# Shaping a nanobody against Immunity protein 35

Target, bacterial Immunity protein 35: MSLWRFDQVPNAATLTTRQVLEEKKPILVAVHYASDHSWAFLCGTTDDEKDARVIRLGEAHLLDPTIAGISTLPPGHRAYRSLVGGPWTKEKIED

Starting nanobody: EVQLVESGGGVVQPGGSLRLSCVASRISFGLAAMAWYRQTPGNQRDWLATIILDVVQRYADSVKGRFTVSRDNAKNTVYLQMNSLRPEDTALYYCRDEFDGYWGQGTLVTVSS

Here is the predicted structure of the unmutated complex.
């Protein structure tokens, strides 16, 4: 079995938020982008792109290993959960 | 909701250049990851380029080396610089908020031989 389940390498650029990195807010939102298959792991507490940060995907996984549970999310989808370790609700991003 | 407006399309000869603009109506987290697509009649929209903040740019093979995506955050604007244009680049060009899935209205580019 593979230890690394994502379709991007651990060094791949990944979006997150200032609130996740600096305020220790939990990761409650995942996005798998259709265009370049990159990922975002977000707090869900900000609507401001100035709070966006780029980290490596491996760093996101170290911050919260439970994000591996969403690794099968298809590109062009996003997912939400209410707490760390909880079940993900998945949805296709509308065209 | 964010509204996206493309501009800068027009008619150019092969080998020419155009710069497209995509202006966002307000600040939104979805603007952190923006993409350009194009569409010809009867076909799906084709991905061209993605920009993440001002630090990551990715391109489809068909445009790599000819197209450049960039942004000016002070103006809430993303650009697509298109060089060495070919007749097959004729299309309706869209920008997209990849997070929320919003599209602009499109701007038409015609490359006439």
């Amino acid at each position: 079995m593979s230890l690394w389940r994502f379709d991007q390498v651990p060094n791949a650029a990944t979006l997150t938020t200032r609130q996740v990195l600096e305020e220790k807010k939990p990761i409650l939102v995942a996005v798998h982008y259709a265009s370049d298959h990159s990922w975002a792991f977000l707090c869900g507490t900000t609507d401001d792109e100035k709070d966006a940060r780029v980290i490596r995907l491996g760093e996101a996984h170290l911050l919260d290993p439970t994000i591996a549970g969403i690794s099968t999310l298809p590109p062009g989808h996003r997912a939400y959960r209410s707490l760390v370790g909880g079940p993900w609700t998945k949805e296709k991003i509308e065209d | 909701e964010v509204q996206l407006v493309e501009s800068g399309g027009g008619v150019v000869q092969p080998g020419g250049s155009l710069r497209l603009s995509c202006v966002a109506s307000r600040i939104s987290f979805g603007l952190a990851a923006m993409a350009w697509y194009r569409q010809t009649p009867g076909n799906q929209r084709d991905w061209l380029a993605t920009i993440i903040l001002d630090v990551v740019q990715r391109y489809a093979d068909s445009v790599k080396g000819r197209f450049t995506v960039s942004r000016d955050n002070a103006k809430n604007t993303v650009y697509l610089q298109m060089n060495s244009l070919r007749p097959e680049d004729t299309a309706l060009y869209y920008c997209r908020d990849e997070f929320d899935g919003y599209w602009g209205q499109g701007t038409l580019v015609t490359v006439s031989s």

The site combines a strand surface bearing target Leu15, Val31, Tyr33, Leu42 and Val54 with acidic patches at Asp36, Asp47 to Glu49, and Glu94 to Asp95. All structures and binding effects here come from computation, not experiment.

Numbering is sequential along each chain, not by an antibody scheme. Each candidate makes swaps in the baseline, the best nanobody so far.

## CDR1 and its partner loops

Problem: Should Leu31Glu be prioritized when choosing binders to make?

Solution: No; predicted binding falls sharply. Binder Leu31 rests against target Glu49, and with glutamate there the candidate has no reliable pose. Repulsion between the two carboxylates is a likely cause.

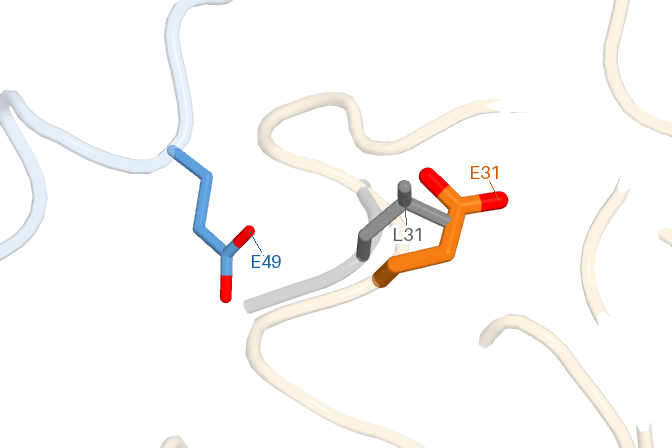
Leu31Glu beside target Glu49, with the old side chain gray, the new one orange and target residues blue. These views use one predicted model apiece and draw its polar contacts as dashes; the discussion ignores those that don't recur across predictions.

Problem: How would you describe the impact of Ala32Val + Glu98Met on binding?

Solution: Strongly negative, most likely. In the baseline, CDR1's Ala32 touches target Leu15, while CDR3's Glu98 lies against target Tyr33 and hydrogen-bonds to Ser35. The candidate finds no dependable pose. Valine may crowd its spot, and methionine is a poor substitute for a carboxylate; either could be responsible.

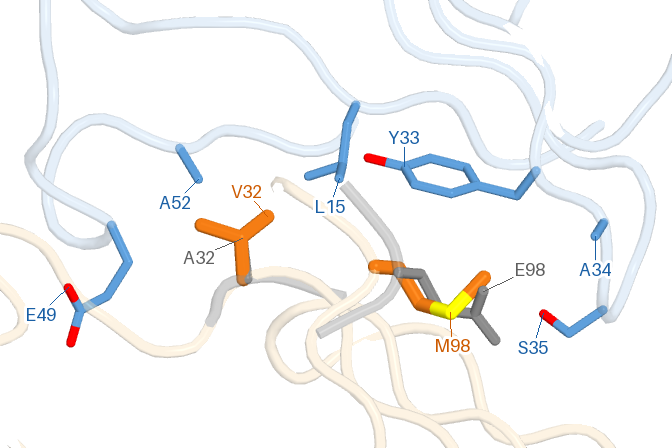
Ala32Val + Glu98Met laid onto the baseline pose, near target Leu15, Tyr33 and Ser35.

Problem: Evaluate Arg26Tyr + Ile27Gly + Phe29Tyr: better binder, worse binder, or equivalent?

Solution: Worse, by prediction, and its pose is uncertain. The swaps remove Arg26's salt bridge to target Asp47 and Ile27's side chain from beside target Asp48. They also add a hydroxyl to Phe29, which nestles among target Thr17, Leu42, Thr46 and Ala52. Their effects cannot be separated.

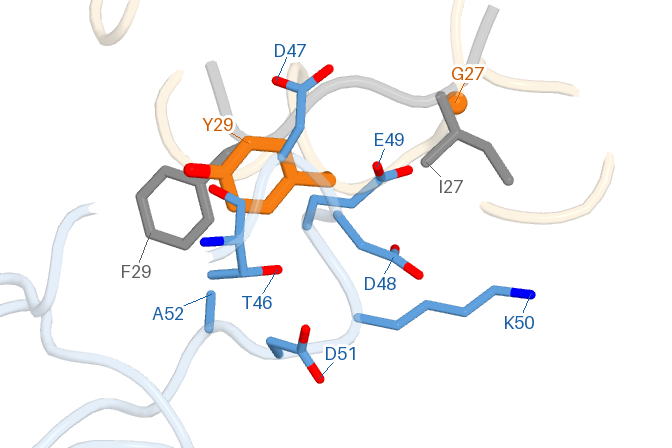
Phe29Tyr and Ile27Gly laid onto the baseline pose, along target Thr46 to Ala52.

Problem: In what direction, if any, would Ala33Arg move binding?

Solution: Far upward, as modelled. Alanine only touches target Tyr33. Arginine keeps that contact, hydrogen-bonds to target Ser35 and Ser38, and forms a salt bridge with Asp36. A long, positive hydrogen-bond donor appears to suit this polar patch, outweighing losses such as binder Thr50's bond to target Ser35. Arg33 joins the baseline.

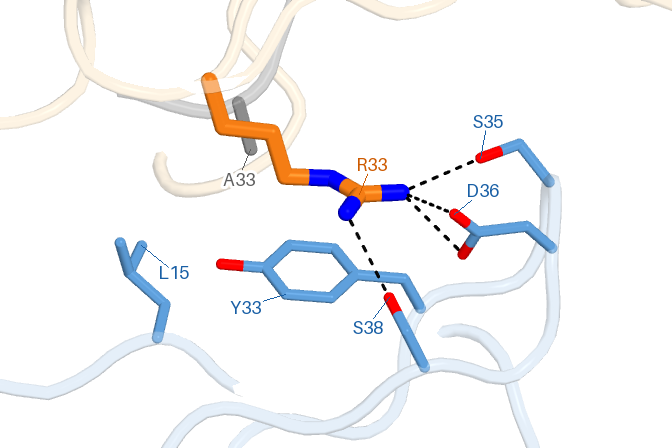
Ala33Arg among target Tyr33, Ser35, Asp36 and Ser38.

Problem: How does Ala32Lys change affinity?

Solution: It is predicted to lower it greatly. Binder Ala32 now touches target Glu49. Lysine lies against target Glu49 and Ala52 without forming a salt bridge, while binder Arg26 loses its bridge to target Asp47 and Leu31 loses contact with target Glu49. The longer chain seems to unsettle CDR1.

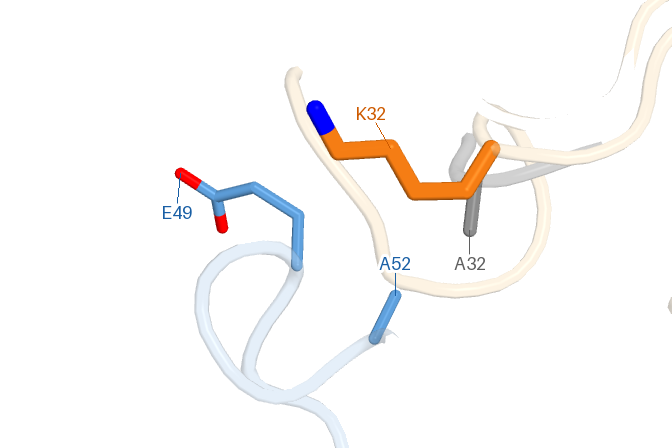
Ala32Lys beside target Glu49 and Ala52.

Problem: Does Ser28Ile + Phe29Leu + Gly101Leu deserve priority?

Solution: No; expected binding falls. Binder Ile28 gains packing on target Asp47, and CDR3's Leu101 on target Ile93 and Glu94. However, Leu29 misses target Leu15 and Leu42, which phenylalanine reaches, and Arg26's salt bridge disappears, as does Arg96's bond to the target Glu94 backbone. The added packing apparently fails to compensate.

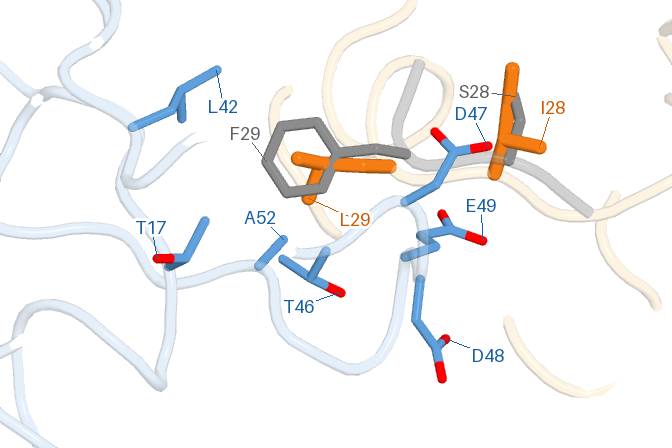
Phe29Leu and Ser28Ile near target Thr17, Leu42 and Asp47.

Problem: What impact would Ser28Gly + Arg33Ala have on binding?

Solution: A heavily negative one, most likely, with no trustworthy pose. Binder Ser28 only grazes target Asp47 and Glu49, whereas Arg33 bonds to target Ser35, Asp36 and Ser38. Since this reverses the earlier arginine gain, position 33 is the main suspect, though glycine may also loosen the loop.

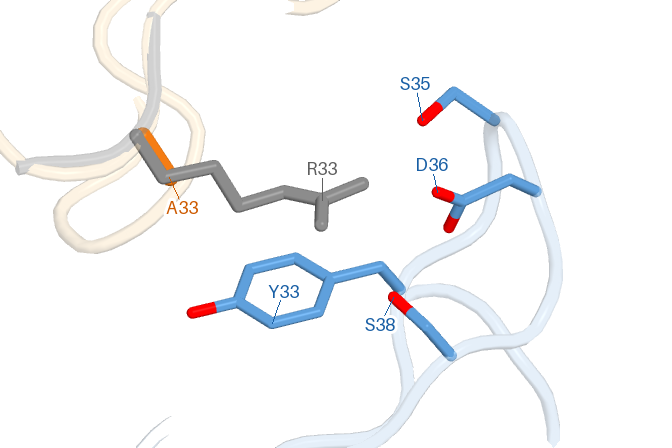
Arg33Ala laid onto the baseline pose, by target Tyr33, Ser35, Asp36 and Ser38.

## CDR2 and the flanking contacts

Problem: Evaluate Phe29Asp + Leu31Ile + Leu53Tyr: better, worse, or equivalent?

Solution: Much worse in the prediction, with no settled pose. Aspartate replaces a well-packed ring with a negative charge near target Asp47 and Asp48, a plausible culprit. But Ile31 also changes the shape facing target Glu49, and CDR2's Tyr53 adds bulk where leucine meets target Ala52 and Arg53.

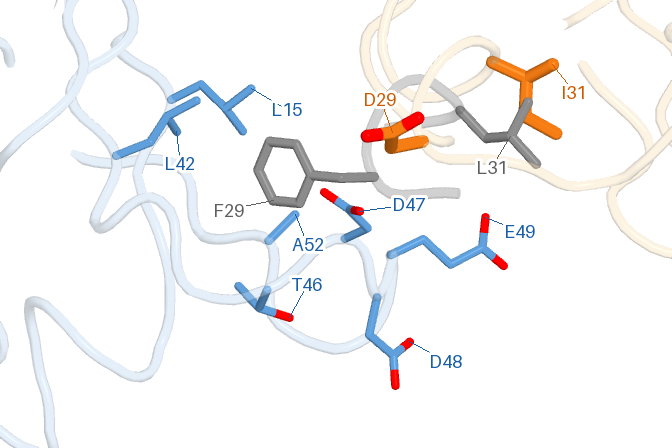
Phe29Asp and Leu31Ile near target Leu42, Asp47 and Glu49.

Problem: Which way, if any, would Ile27Arg + Leu53Lys move binding?

Solution: Upward, as computed. Binder Ile27 only brushes target Asp48, while Arg27 forms a salt bridge with target Glu49. Binder Lys53 keeps leucine's contact with target Ala52 and adds hydrogen bonds to the backbone of target Glu49 and Ala52. These gains seem to outweigh the nearby positive charges of target Lys50 and Arg53. Both swaps enter the baseline, sharing the credit.

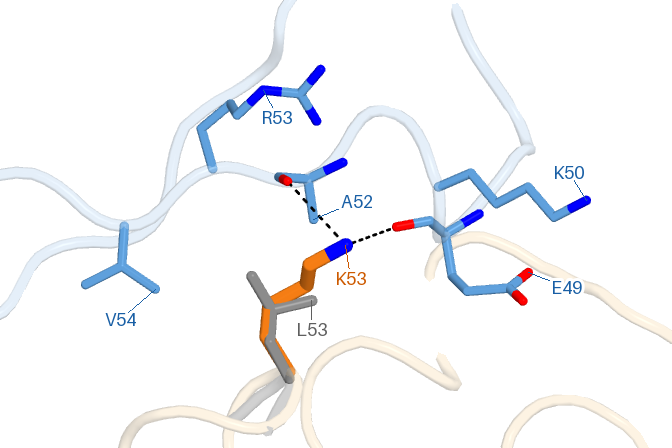
Leu53Lys beside target Glu49, Ala52 and Arg53.

Problem: How does Phe29His + Phe99Leu change affinity?

Solution: It probably leaves it about unchanged. Binder His29 keeps the bonds to target Asp47 and contact with Leu42, but packs less widely. CDR3's Leu99 preserves phenylalanine's contacts with target Val31 and Leu42 and the backbone bond to Arg78. A new salt bridge from binder Lys53 to target Glu49 may offset the lost packing. Neither swap is kept.

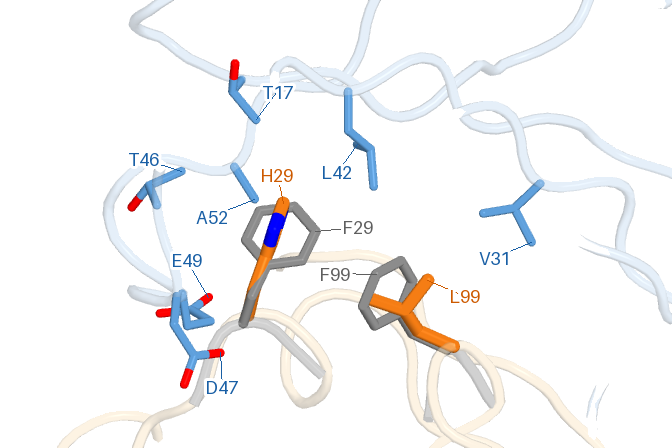
Phe29His + Phe99Leu near target Val31, Leu42 and Asp47.

Problem: Should Val56Gly be prioritized?

Solution: No; modelled binding falls. CDR2's Val56 lightly touches target Ala13 and Val54, and glycine makes no lasting contact. Binder Val55 also leaves target Val54, and Lys53 loses its bond to the target Glu49 backbone. Valine may therefore help hold the loop in shape.

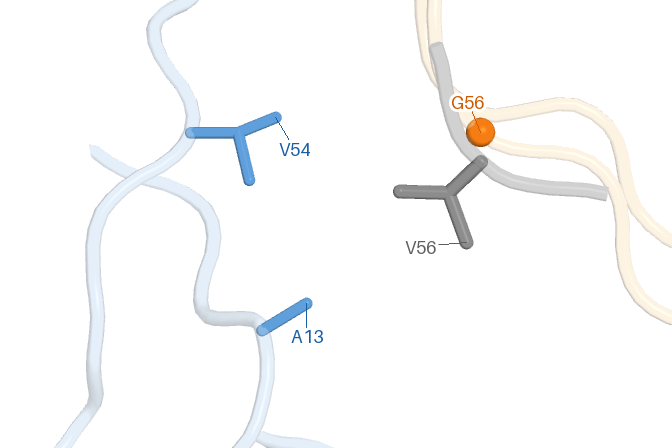
Val56Gly near target Ala13 and Val54.

Problem: How would you describe the impact of Val56Pro + Arg58Tyr?

Solution: Very negative, most likely. Like glycine, Pro56 loses touch with the target, and binder Lys53's bond to the target Glu49 backbone goes again. Binder Tyr58 still lies against target Asp36 but cannot replace arginine's salt bridge. Both losses may contribute.

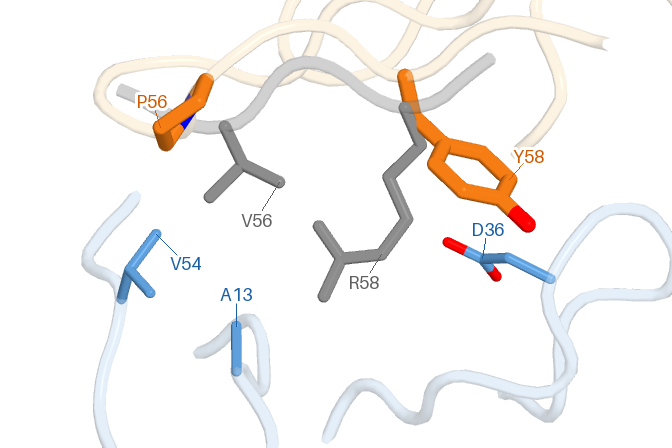
Val56Pro + Arg58Tyr near target Ala13, Asp36 and Val54.

## CDR3 together with CDR1

Problem: Evaluate Ser28His + Glu98Tyr: better, worse, or equivalent?

Solution: A far worse predicted binder. His28, like serine, only skims the target. Binder Tyr98 packs against target Val31, Tyr33 and Leu42 but gives up glutamate's hydrogen bond to Ser35. Binder Arg33 loses its bond to target Ser38, and Arg27 its bridge to target Glu49. The polar network may matter more than the extra packing.

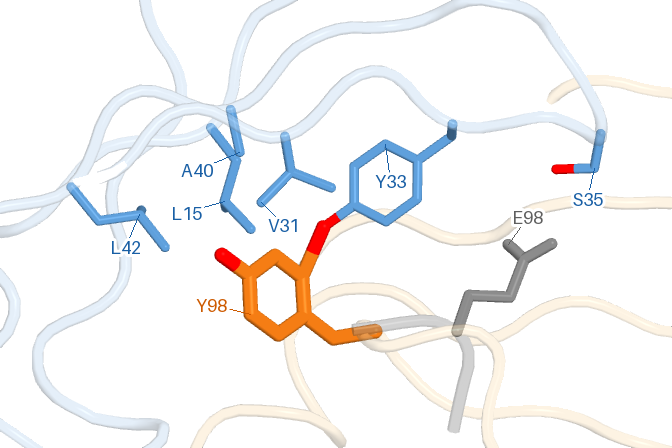
Glu98Tyr among target Val31, Tyr33, Ser35 and Leu42.

Problem: In what direction, if any, would Gly30Phe + Met34Arg + Asp100Asn move binding?

Solution: Upward, in the prediction. Binder Phe30 adds faint contact with target Leu42 and Asp47, position 34 still has no lasting target contact, and Asn100 grazes target Arg78 and Ile93 as aspartate does. Elsewhere, binder Ser28 gains a hydrogen bond to target Asp47 and Phe99 reaches target Val29, while Leu31 and Ala32 leave target Glu49. The swapped residues' own contacts explain little; a more positive charge may suit the acidic site. All three join the baseline.

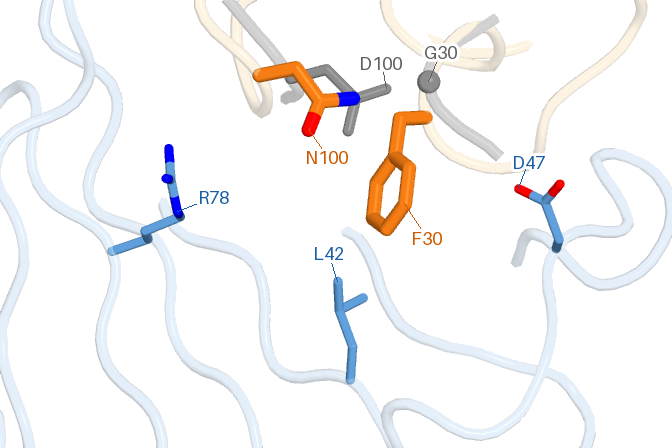
Gly30Phe and Asp100Asn near target Leu42, Asp47 and Arg78.

Problem: How does Phe30Leu + Arg33Asn change affinity?

Solution: It probably lowers it steeply. Binder Leu30 drops only a faint contact with target Leu42. Binder Asn33 still touches target Tyr33 but makes none of arginine's bonds to Ser35, Asp36 and Ser38, and binder Arg58 loses its salt bridge too. As with alanine, position 33 seems to lack reach and charge.

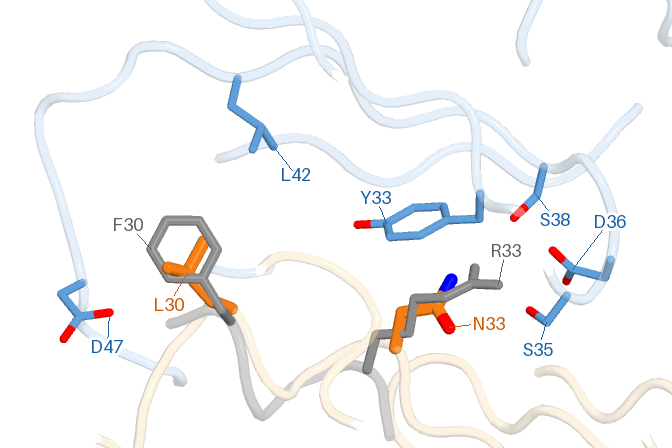
Phe30Leu + Arg33Asn near target Tyr33, Ser35, Asp36, Ser38 and Asp47.

Problem: Is Arg96His + Gly101Pro one to prioritize?

Solution: No; computed binding falls. Binder Arg96 forms a salt bridge with target Asp95 and bonds to the Glu94 backbone, whereas the shorter, mostly neutral histidine holds no contact. Pro101 only brushes target Glu94 and may constrain CDR3, so the blame could be shared.

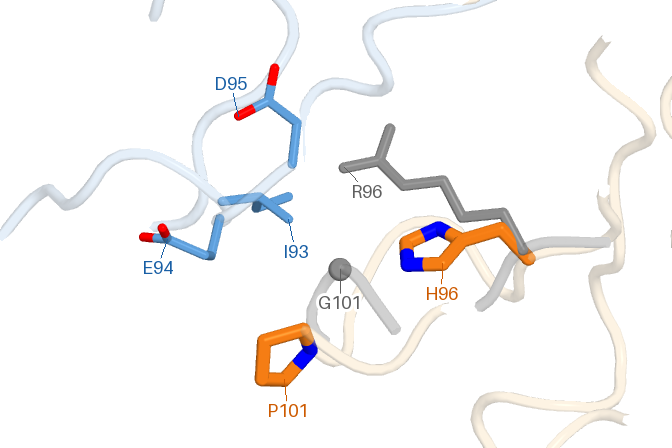
Arg96His + Gly101Pro beside target Ile93, Glu94 and Asp95.

## What this target wants

The best design carries Ile27Arg + Gly30Phe + Ala33Arg + Met34Arg + Leu53Lys + Asp100Asn. It is predicted to bind far better than the start, with a confidently modelled interface.

Its sequence: EVQLVESGGGVVQPGGSLRLSCVASRRSFFLARRAWYRQTPGNQRDWLATIIKDVVQRYADSVKGRFTVSRDNAKNTVYLQMNSLRPEDTALYYCRDEFNGYWGQGTLVTVSS

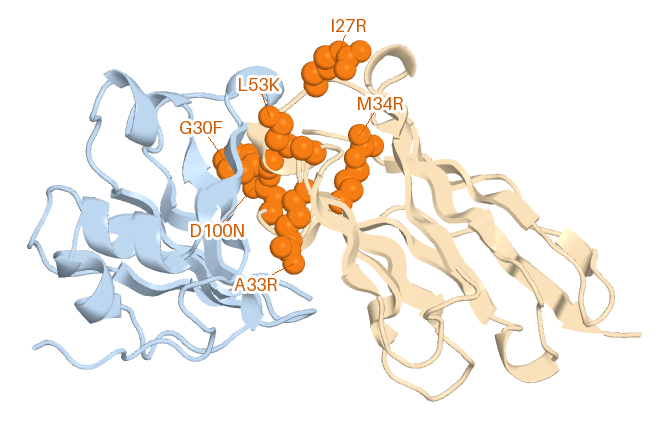
The final complex, target pale blue and binder pale orange, with side chains that differ from the start as orange spheres.

The predictions favor positive side chains that reach the target's acids. Binder Arg33, bonding to target Ser35, Asp36 and Ser38, has the clearest support. Arg58 at target Asp36 and Arg96 at target Asp95 also appear worth keeping. Arg27 and Lys53 are favored as a pair, though Arg27's salt bridge is not evident in the final model.

For packing, they favor binder Phe29 against target Leu15, Thr17 and Leu42, and a hydrophobic residue at binder position 99 against target Val31; histidine and leucine, respectively, are tolerated together. They also favor keeping binder Glu98 bonded to target Ser35, Val56 beside target Val54, and a small residue at position 32.

They disfavor glutamate at binder position 31, lysine at 32, short side chains at 33, and glycine at 56. On weaker evidence from combined swaps, they also disfavor aspartate at 29, proline at 56, and trading the polar bonds of positions 58, 96 or 98 for uncharged side chains.